# Fitting a minibinder to ribosomal protein bS20

The binder covered a mostly helical surface, rich in lysine and arginine, on the small ribosomal subunit protein bS20 from Negativicutes.

Target sequence: MPNIKSSIRSVKTDAERRAKNSAVKSQIRTATRKTVEAVEAGAVEDAKKALVQATSVIDKAASKGVLHKNTAARKKSNLTAKVNAL

Starting minibinder, 94 residues: PYDFDAIEDEDDREDARALAEVVRLMKEEGMSFKDAVREAGERNRINLFPVPDERARVAANKDPAAFIREYFLQDVDEDSPEEEIIEAIIAELQ

Co-folded model of the target and the binder:
Amino acid sequence: MPNIKSSIRSVKTDAERRAKNSAVKSQIRTATRKTVEAVEAGAVEDAKKALVQATSVIDKAASKGVLHKNTAARKKSNLTAKVNAL
Amino acid sequence: PYDFDAIEDEDDREDARALAEVVRLMKEEGMSFKDAVREAGERNRINLFPVPDERARVAANKDPAAFIREYFLQDVDEDSPEEEIIEAIIAELQ
């Protein structure tokens, strides 16, 4: 079985994976920034709401395999710690 | 001295700074990896290693460099500034 299709599919899959990961990582950064901004403003209730949304985005990324579970756990834990410091 | 500002994501930058502090505490103050992680986490209001498993904590103390690579570098692009900084920090343990 010639593997020209396999080689082409592998290259295409890597590019598609990187593009998908970049878009999801951008969504995570946006949700994280919103949470951090609420914390910096001292807006406790807004920070809590934003944390729930950021957690959801991060968990979804991990379930899709975009983000390793260890990375997802670390990002959630860091955001939670910042909100709890309010 | 690391160029943490080369890391674009602010959250990842803060993690790298805290990791550098962990290694400094181990080298300069003689702390165990466990104690250094606790101290750096409290100082920076972060949880670098939210690992509840006691076996994982024991393994991390035996080989902190391997544990750090597993926890920090799995999603990091090869040859990125983040990888270079984290690898340089790990190299200080050796």

All structures and binding changes here were computed from modelled interfaces, and none was measured. Each variant was built on, and compared with, the best design so far, called the parent sequence. Swaps always refer to the binder.

## 1. L48W

Binder loop residue Leu48 grazed target Arg74 and Asn78. Compared with the parent sequence, L48W produced tighter predicted binding and was kept. The tryptophan lay against target Arg74, plausibly because a broad aromatic ring suits arginine's flat, charged end.

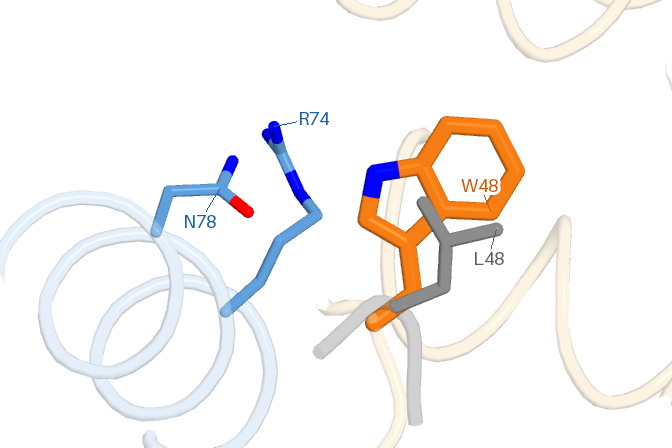
L48W beside target Arg74 and Asn78, with the old side chain gray, the new one orange and target residues blue. Only one of the repeated predictions is pictured each time, with dashes for its possible hydrogen bonds; the discussion ignores those that don't recur across predictions.

## 2. F49Y, Y71F, D75Y

Binder Phe49 brushed target Ser77, Tyr71 met target Asn70 and Arg74, and loop residue Asp75 hydrogen-bonded to target His68 and Thr71. With these swaps, the modelled association seemed to deteriorate sharply. No reliable pose emerged, so the loss of aspartate's hydrogen bonds is only a possible cause.

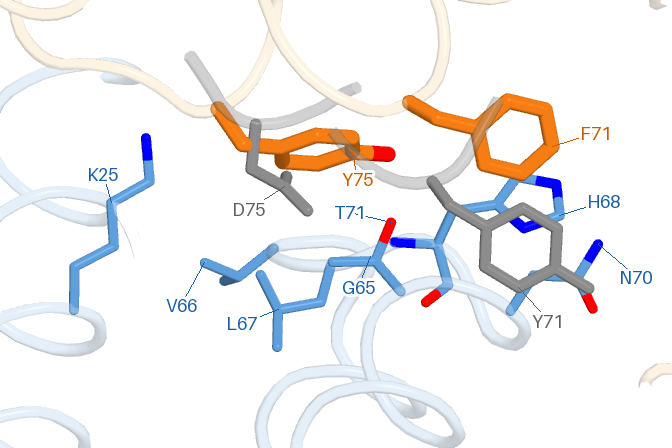
D75Y and Y71F near target Leu67, His68, Asn70 and Thr71.

## 3. D12P, E14Q, R45K

In the binder's first helix, Asp12 and Glu14 formed salt bridges with target Lys75 and Lys82 respectively; binder loop residue Arg45 also touched that Lys82. The prediction was a setback. Both bridges vanished, suggesting that charge pairing mattered, though proline may also have disturbed the helix.

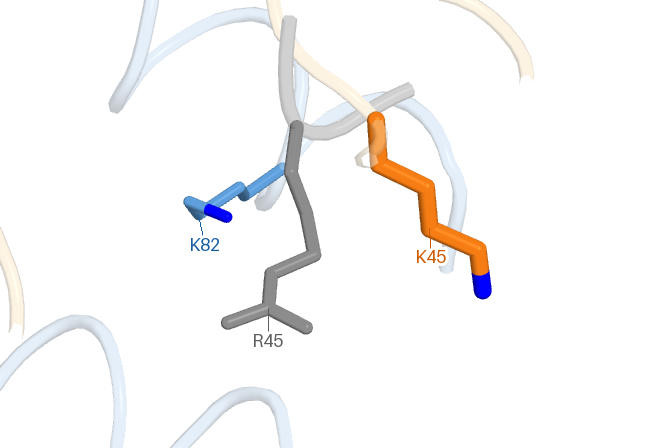
R45K beside target Lys82.

## 4. D15A, N47D, Q74D

Binder Asp15 paired with target Arg74, Asn47 hydrogen-bonded to target Ser77 and Asn78, and Gln74 met target His68. With these swaps, the modelled complex seemed far more loosely bound. The binder could not be placed confidently; removing the acid at position 15 may have contributed.

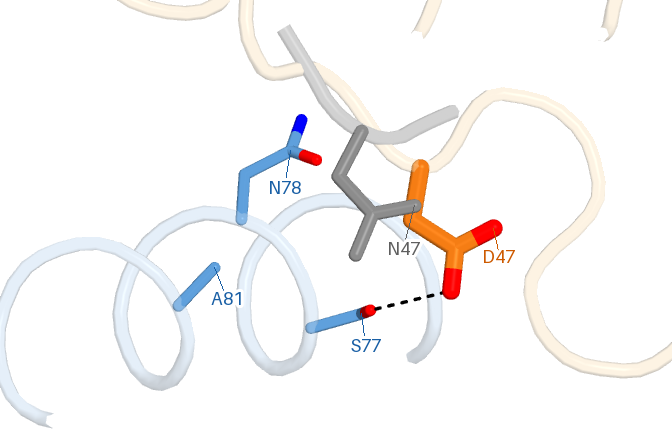
N47D near target Ser77, Asn78 and Ala81.

## 5. E10D, D11L, D15E

In the binder's first helix, Glu10 had no steady partner, while Asp11 and Asp15 paired with target Lys75 and Arg74. These swaps produced tighter predicted binding and were carried forward. Asp10 formed a salt bridge with target Arg33, Glu15 kept the one with Arg74, and Leu11 settled among target Thr32, Lys75 and Leu79. Leucine probably covered a nonpolar patch that included lysine's carbon chain, although no swap was tested alone.

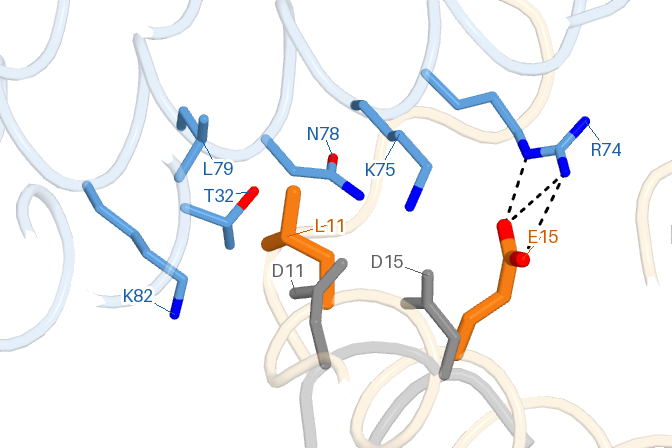
D11L and D15E near target Thr32, Arg74, Lys75 and Leu79.

## 6. M26Y, K34E, Q74R

The binder's helical Met26 and Lys34 lacked steady target contacts, while its loop residue Gln74 rested on target His68. With these swaps, the modelled association seemed to improve, and all were kept. The binder's new Arg74 added a hydrogen bond to that histidine. This may explain the gain, though the other two, still without partners, could have acted indirectly.

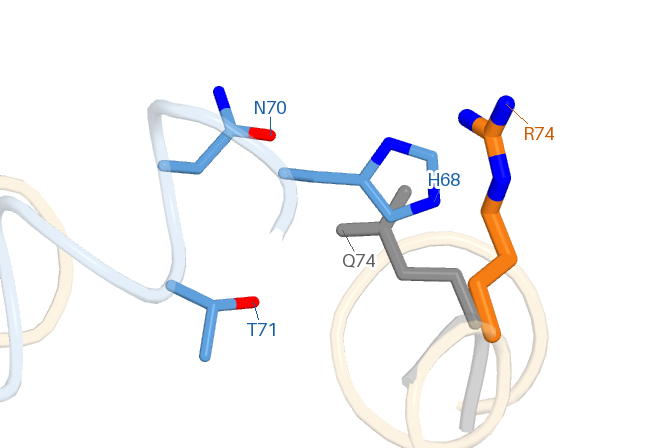
Q74R near target His68, Asn70 and Thr71.

## 7. D10W, W48D, D75Q

Binder Asp10 paired with target Arg33, Trp48 now only grazed target Arg74, and Asp75 held target Lys25, Leu67, His68 and Thr71. The prediction was a large setback. With no trustworthy pose, the cause stayed unclear, although two interacting acids had been replaced.

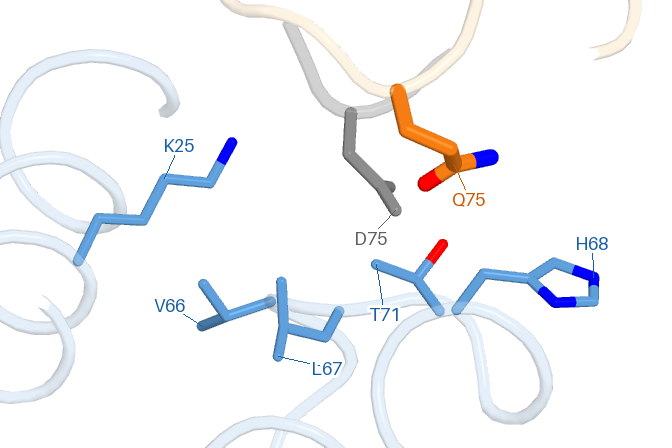
D75Q near target Lys25, Leu67, His68 and Thr71.

## 8. I46T, Y71W, F72Y

Binder loop residue Ile46 brushed target Asn78; in the fourth helix, Tyr71 and Phe72 leaned on target Asn70 and Arg74. With these swaps, the modelled complex seemed more loosely bound. Both new rings kept those partners and Thr46 hydrogen-bonded to target Asn78, but binder Pro50 lost target Ala73 and Ser77. Larger rings may have shifted the fit.

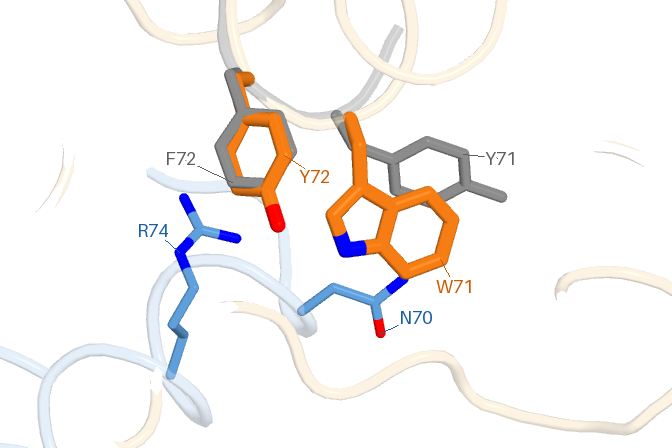
Y71W and F72Y beside target Asn70 and Arg74.

## 9. D9Y, E14D, E15D

Binder Asp9, Glu14 and Glu15 paired with target Lys75, Lys82 and Arg74 respectively. Against the parent sequence, these swaps produced much looser predicted binding. Both shortened acids kept their bridges, while Tyr9 lay against target Arg29, Thr32 and Lys75. That packing perhaps failed to replace the lost charge.

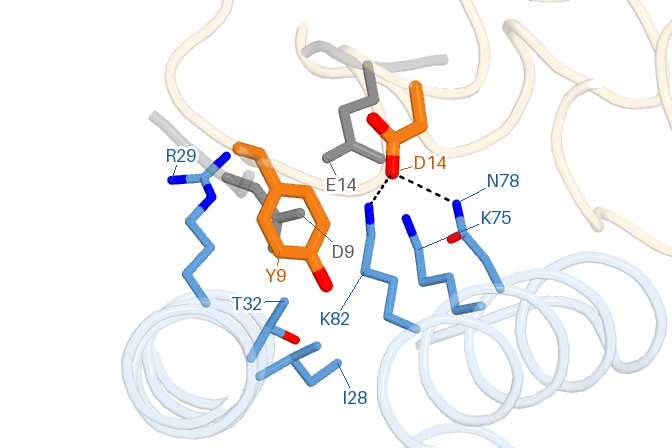
D9Y and E14D near target Arg29, Thr32, Lys75 and Lys82.

## 10. D10E, L11D, E15D

Binder Leu11 sat among target Thr32, Lys75, Asn78 and Leu79, while Asp10 and Glu15 paired with target Arg33 and Arg74. With these swaps, the modelled association seemed to deteriorate greatly. Asp15 kept its bridge, but Glu10 had no steady partner and Asp11 touched only target Thr32. Putting charge on the nonpolar patch was probably costly.

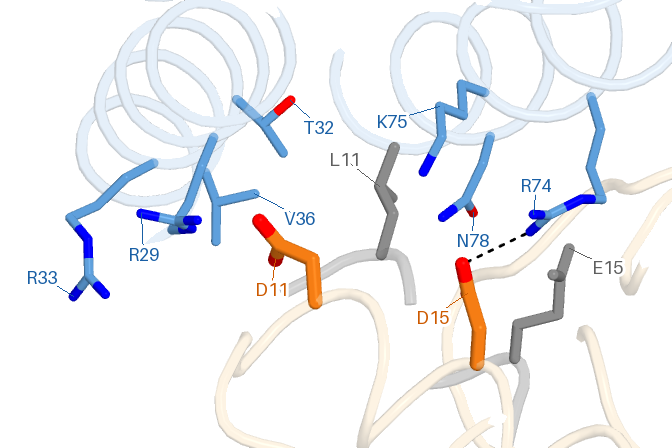
L11D and E15D near target Thr32, Arg74 and Lys75.

## 11. D10P, E15A, P50F

Binder Asp10 and Glu15 bridged to target Arg33 and Arg74, and loop residue Pro50 rested on target Ala73, Arg74 and Ser77. The computed result was a large setback. Pro10 reached target Thr32 and Val36, but Ala15 and Phe50 made only glancing contact. Lost bridges and lost packing likely both contributed.

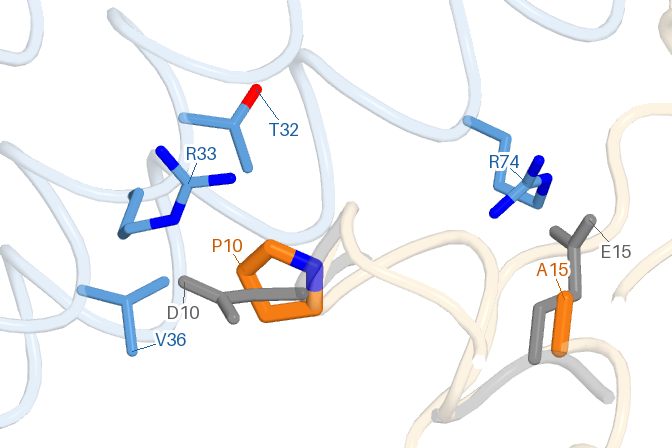
D10P and E15A near target Thr32, Arg33, Val36 and Arg74.

## 12. D9E, D10Q, W48Q

Binder Asp9 and Asp10 paired with target Lys75 and Arg33, while Trp48 skimmed target Arg74. With these swaps, the modelled complex seemed more loosely bound. Glu9 took over target Arg33, Gln10 met target Val36 and Glu40, and Gln48 stayed peripheral. Giving up position 9's bridge to target Lys75 may have hurt.

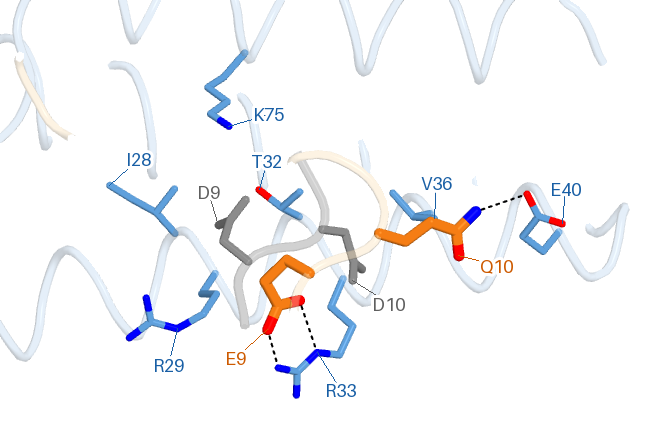
D9E and D10Q near target Arg29, Arg33, Val36, Glu40 and Lys75.

## 13. P50E

Binder Pro50 lay against target Ala73, Arg74 and Ser77. Compared with the parent sequence, P50E produced looser predicted binding. Glutamate found no steady partner despite the target's positive charge, suggesting that proline's compact, rigid ring suited this spot better.

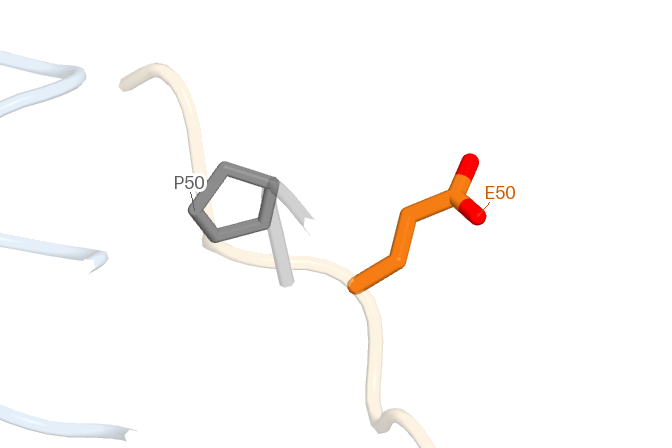
P50E, with the old binder laid onto the new pose and no target residue close enough to draw.

## 14. E15D, I46K, D75G

Binder Glu15 paired with target Arg74, Ile46 brushed target Asn78, and Asp75 held target Lys25, Leu67, His68 and Thr71. With these swaps, the modelled association seemed to deteriorate sharply. Asp15 kept the bridge and Lys46 stayed marginal, but Gly75 retained only a backbone hydrogen bond to target Lys25. The missing side chain there was a likely cause.

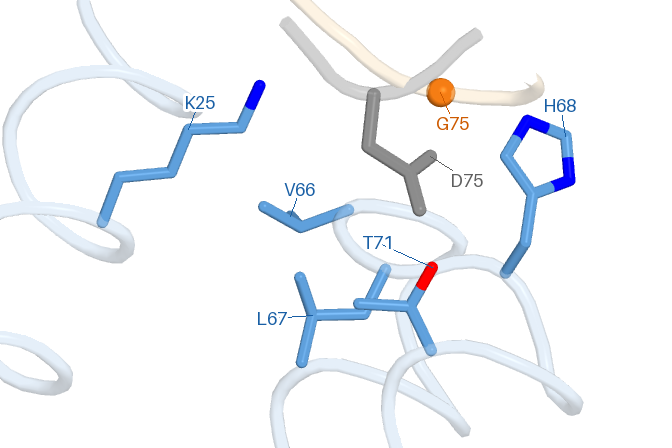
D75G near target Lys25, Leu67, His68 and Thr71.

## 15. D10E, L11D, F49M

Binder Asp10 paired with target Arg33, Leu11 covered the patch around target Leu79, and Phe49 had no steady partner. The prediction was a large setback. No dependable pose was available, but D10E and L11D also appeared in variant 10, which casts suspicion on that pair.

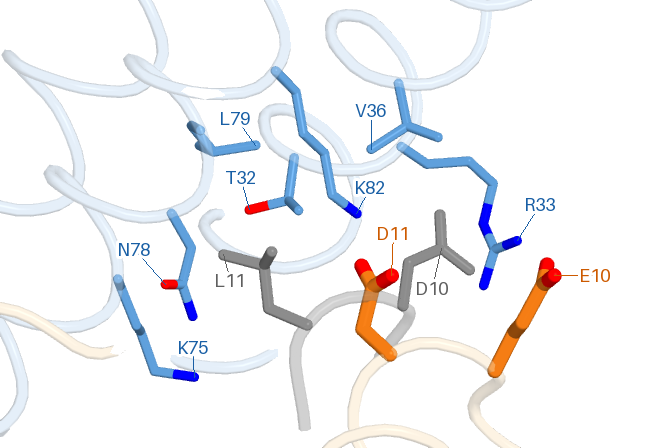
L11D and D10E near target Thr32, Arg33, Lys75 and Leu79.

## 16. D12G, P50Q, D75I

Binder Asp12 bridged to target Lys75, Pro50 rested on the target helix around Ala73, and Asp75 held the target loop around His68. With these swaps, the modelled complex seemed far more loosely bound. Its arrangement was uncertain, perhaps because separate footholds had been disturbed together.

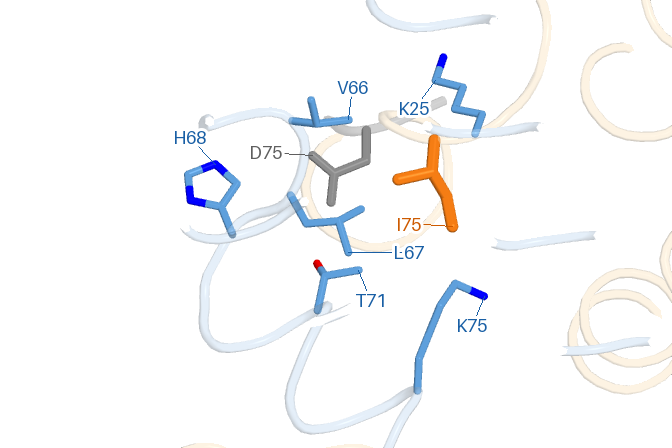
D75I near target Lys25, Leu67, His68 and Thr71.

## 17. E8H, L11F, D75G

Binder Glu8 paired with target Arg29, Leu11 reached target Thr32 and Leu79, and Asp75 hydrogen-bonded to target Lys25, His68 and Thr71. These swaps produced much looser predicted binding. His8 lost the bridge, Gly75 lost the hydrogen bonds, and Phe11 lay on target Arg74, Lys75 and Asn78. The ring may have fitted leucine's niche poorly, but its effect was not isolated.

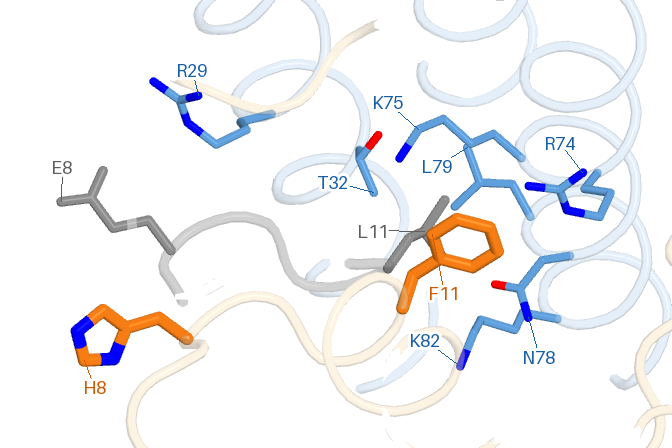
L11F and E8H near target Arg29, Thr32, Arg74, Lys75 and Leu79.

## 18. D10P, F49W, P50F

Binder Asp10 paired with target Arg33, Phe49 lacked a steady partner, and Pro50 touched target Ala73, Arg74 and Ser77. With these swaps, the modelled association seemed to deteriorate greatly. Trp49 reached target Asn70, Ala73 and Arg74, and Pro10 met target Val36. However, Phe50 disengaged and binder positions 8 to 10 lost their salt bridges, which probably outweighed the new packing.

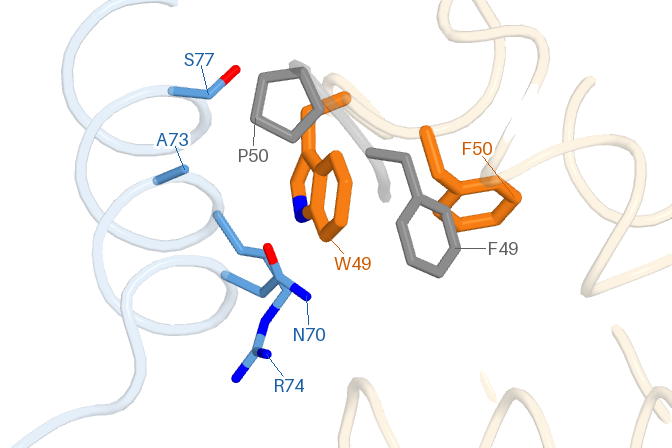
F49W and P50F near target Asn70, Ala73, Arg74 and Ser77.

## 19. W48L, V51Y, Y71N

Binder Trp48 grazed target Arg74, loop residue Val51 had no steady partner, and Tyr71 leaned on target Asn70 with a backbone hydrogen bond to target Arg74. The prediction was an improvement, and the swaps were kept. Tyr51 lay against target Ala73 and Ser77, Asn71 retained the backbone bond, and the restored Leu48 stayed peripheral. Tyrosine's new packing was a plausible cause, though it was never tested alone.

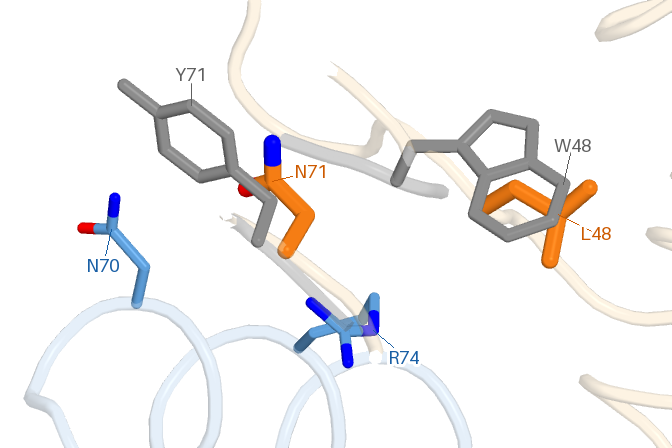
Y71N and W48L beside target Asn70 and Arg74.

## What this target wants from a binder

Variant 19 was the best overall, with predicted binding far better than at the start. It carried E10D, D11L, D15E, M26Y, K34E, V51Y, Y71N and Q74R.

Final sequence: PYDFDAIEDDLDREEARALAEVVRLYKEEGMSFEDAVREAGERNRINLFPYPDERARVAANKDPAAFIRENFLRDVDEDSPEEEIIEAIIAELQ

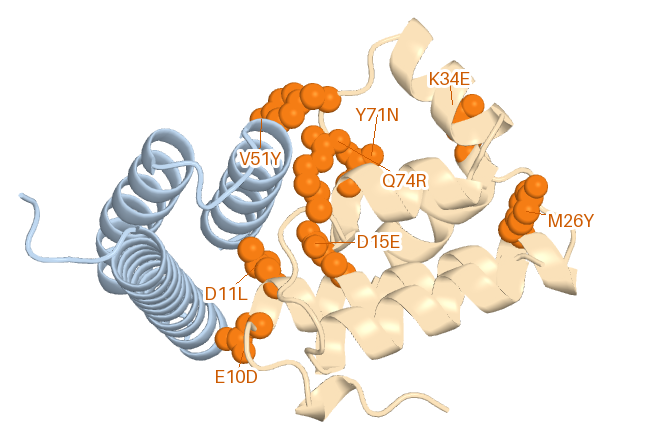
The final complex, with the target pale blue, the binder pale orange and side chains that differ from the start as orange spheres.

The predictions favored acids surrounding a nonpolar residue at the start of the binder's first helix. Binder Glu8 paired with target Arg29, Asp9 and Asp12 with target Lys75, and Glu15 with target Arg74, while Asp10 lay against target Arg33. Among them, Leu11 covered target Thr32, Lys75 and Leu79.

Along the target helix from Ala73 to Ser77, the favored design offered a compact Pro50 and an aromatic Tyr51, with binder Phe72 against target Arg74. Near target His68 and Thr71, it offered hydrogen bonds from the binder's Arg74 and Asp75. Binder positions 48 and 71 did not need to stay aromatic.

The predictions argued against removing the acids, replacing Pro50 or Asp75, and putting charge or a bulky ring at position 11. Of these warnings, only the one for Pro50 was backed by a single swap; the rest were inferred from combinations.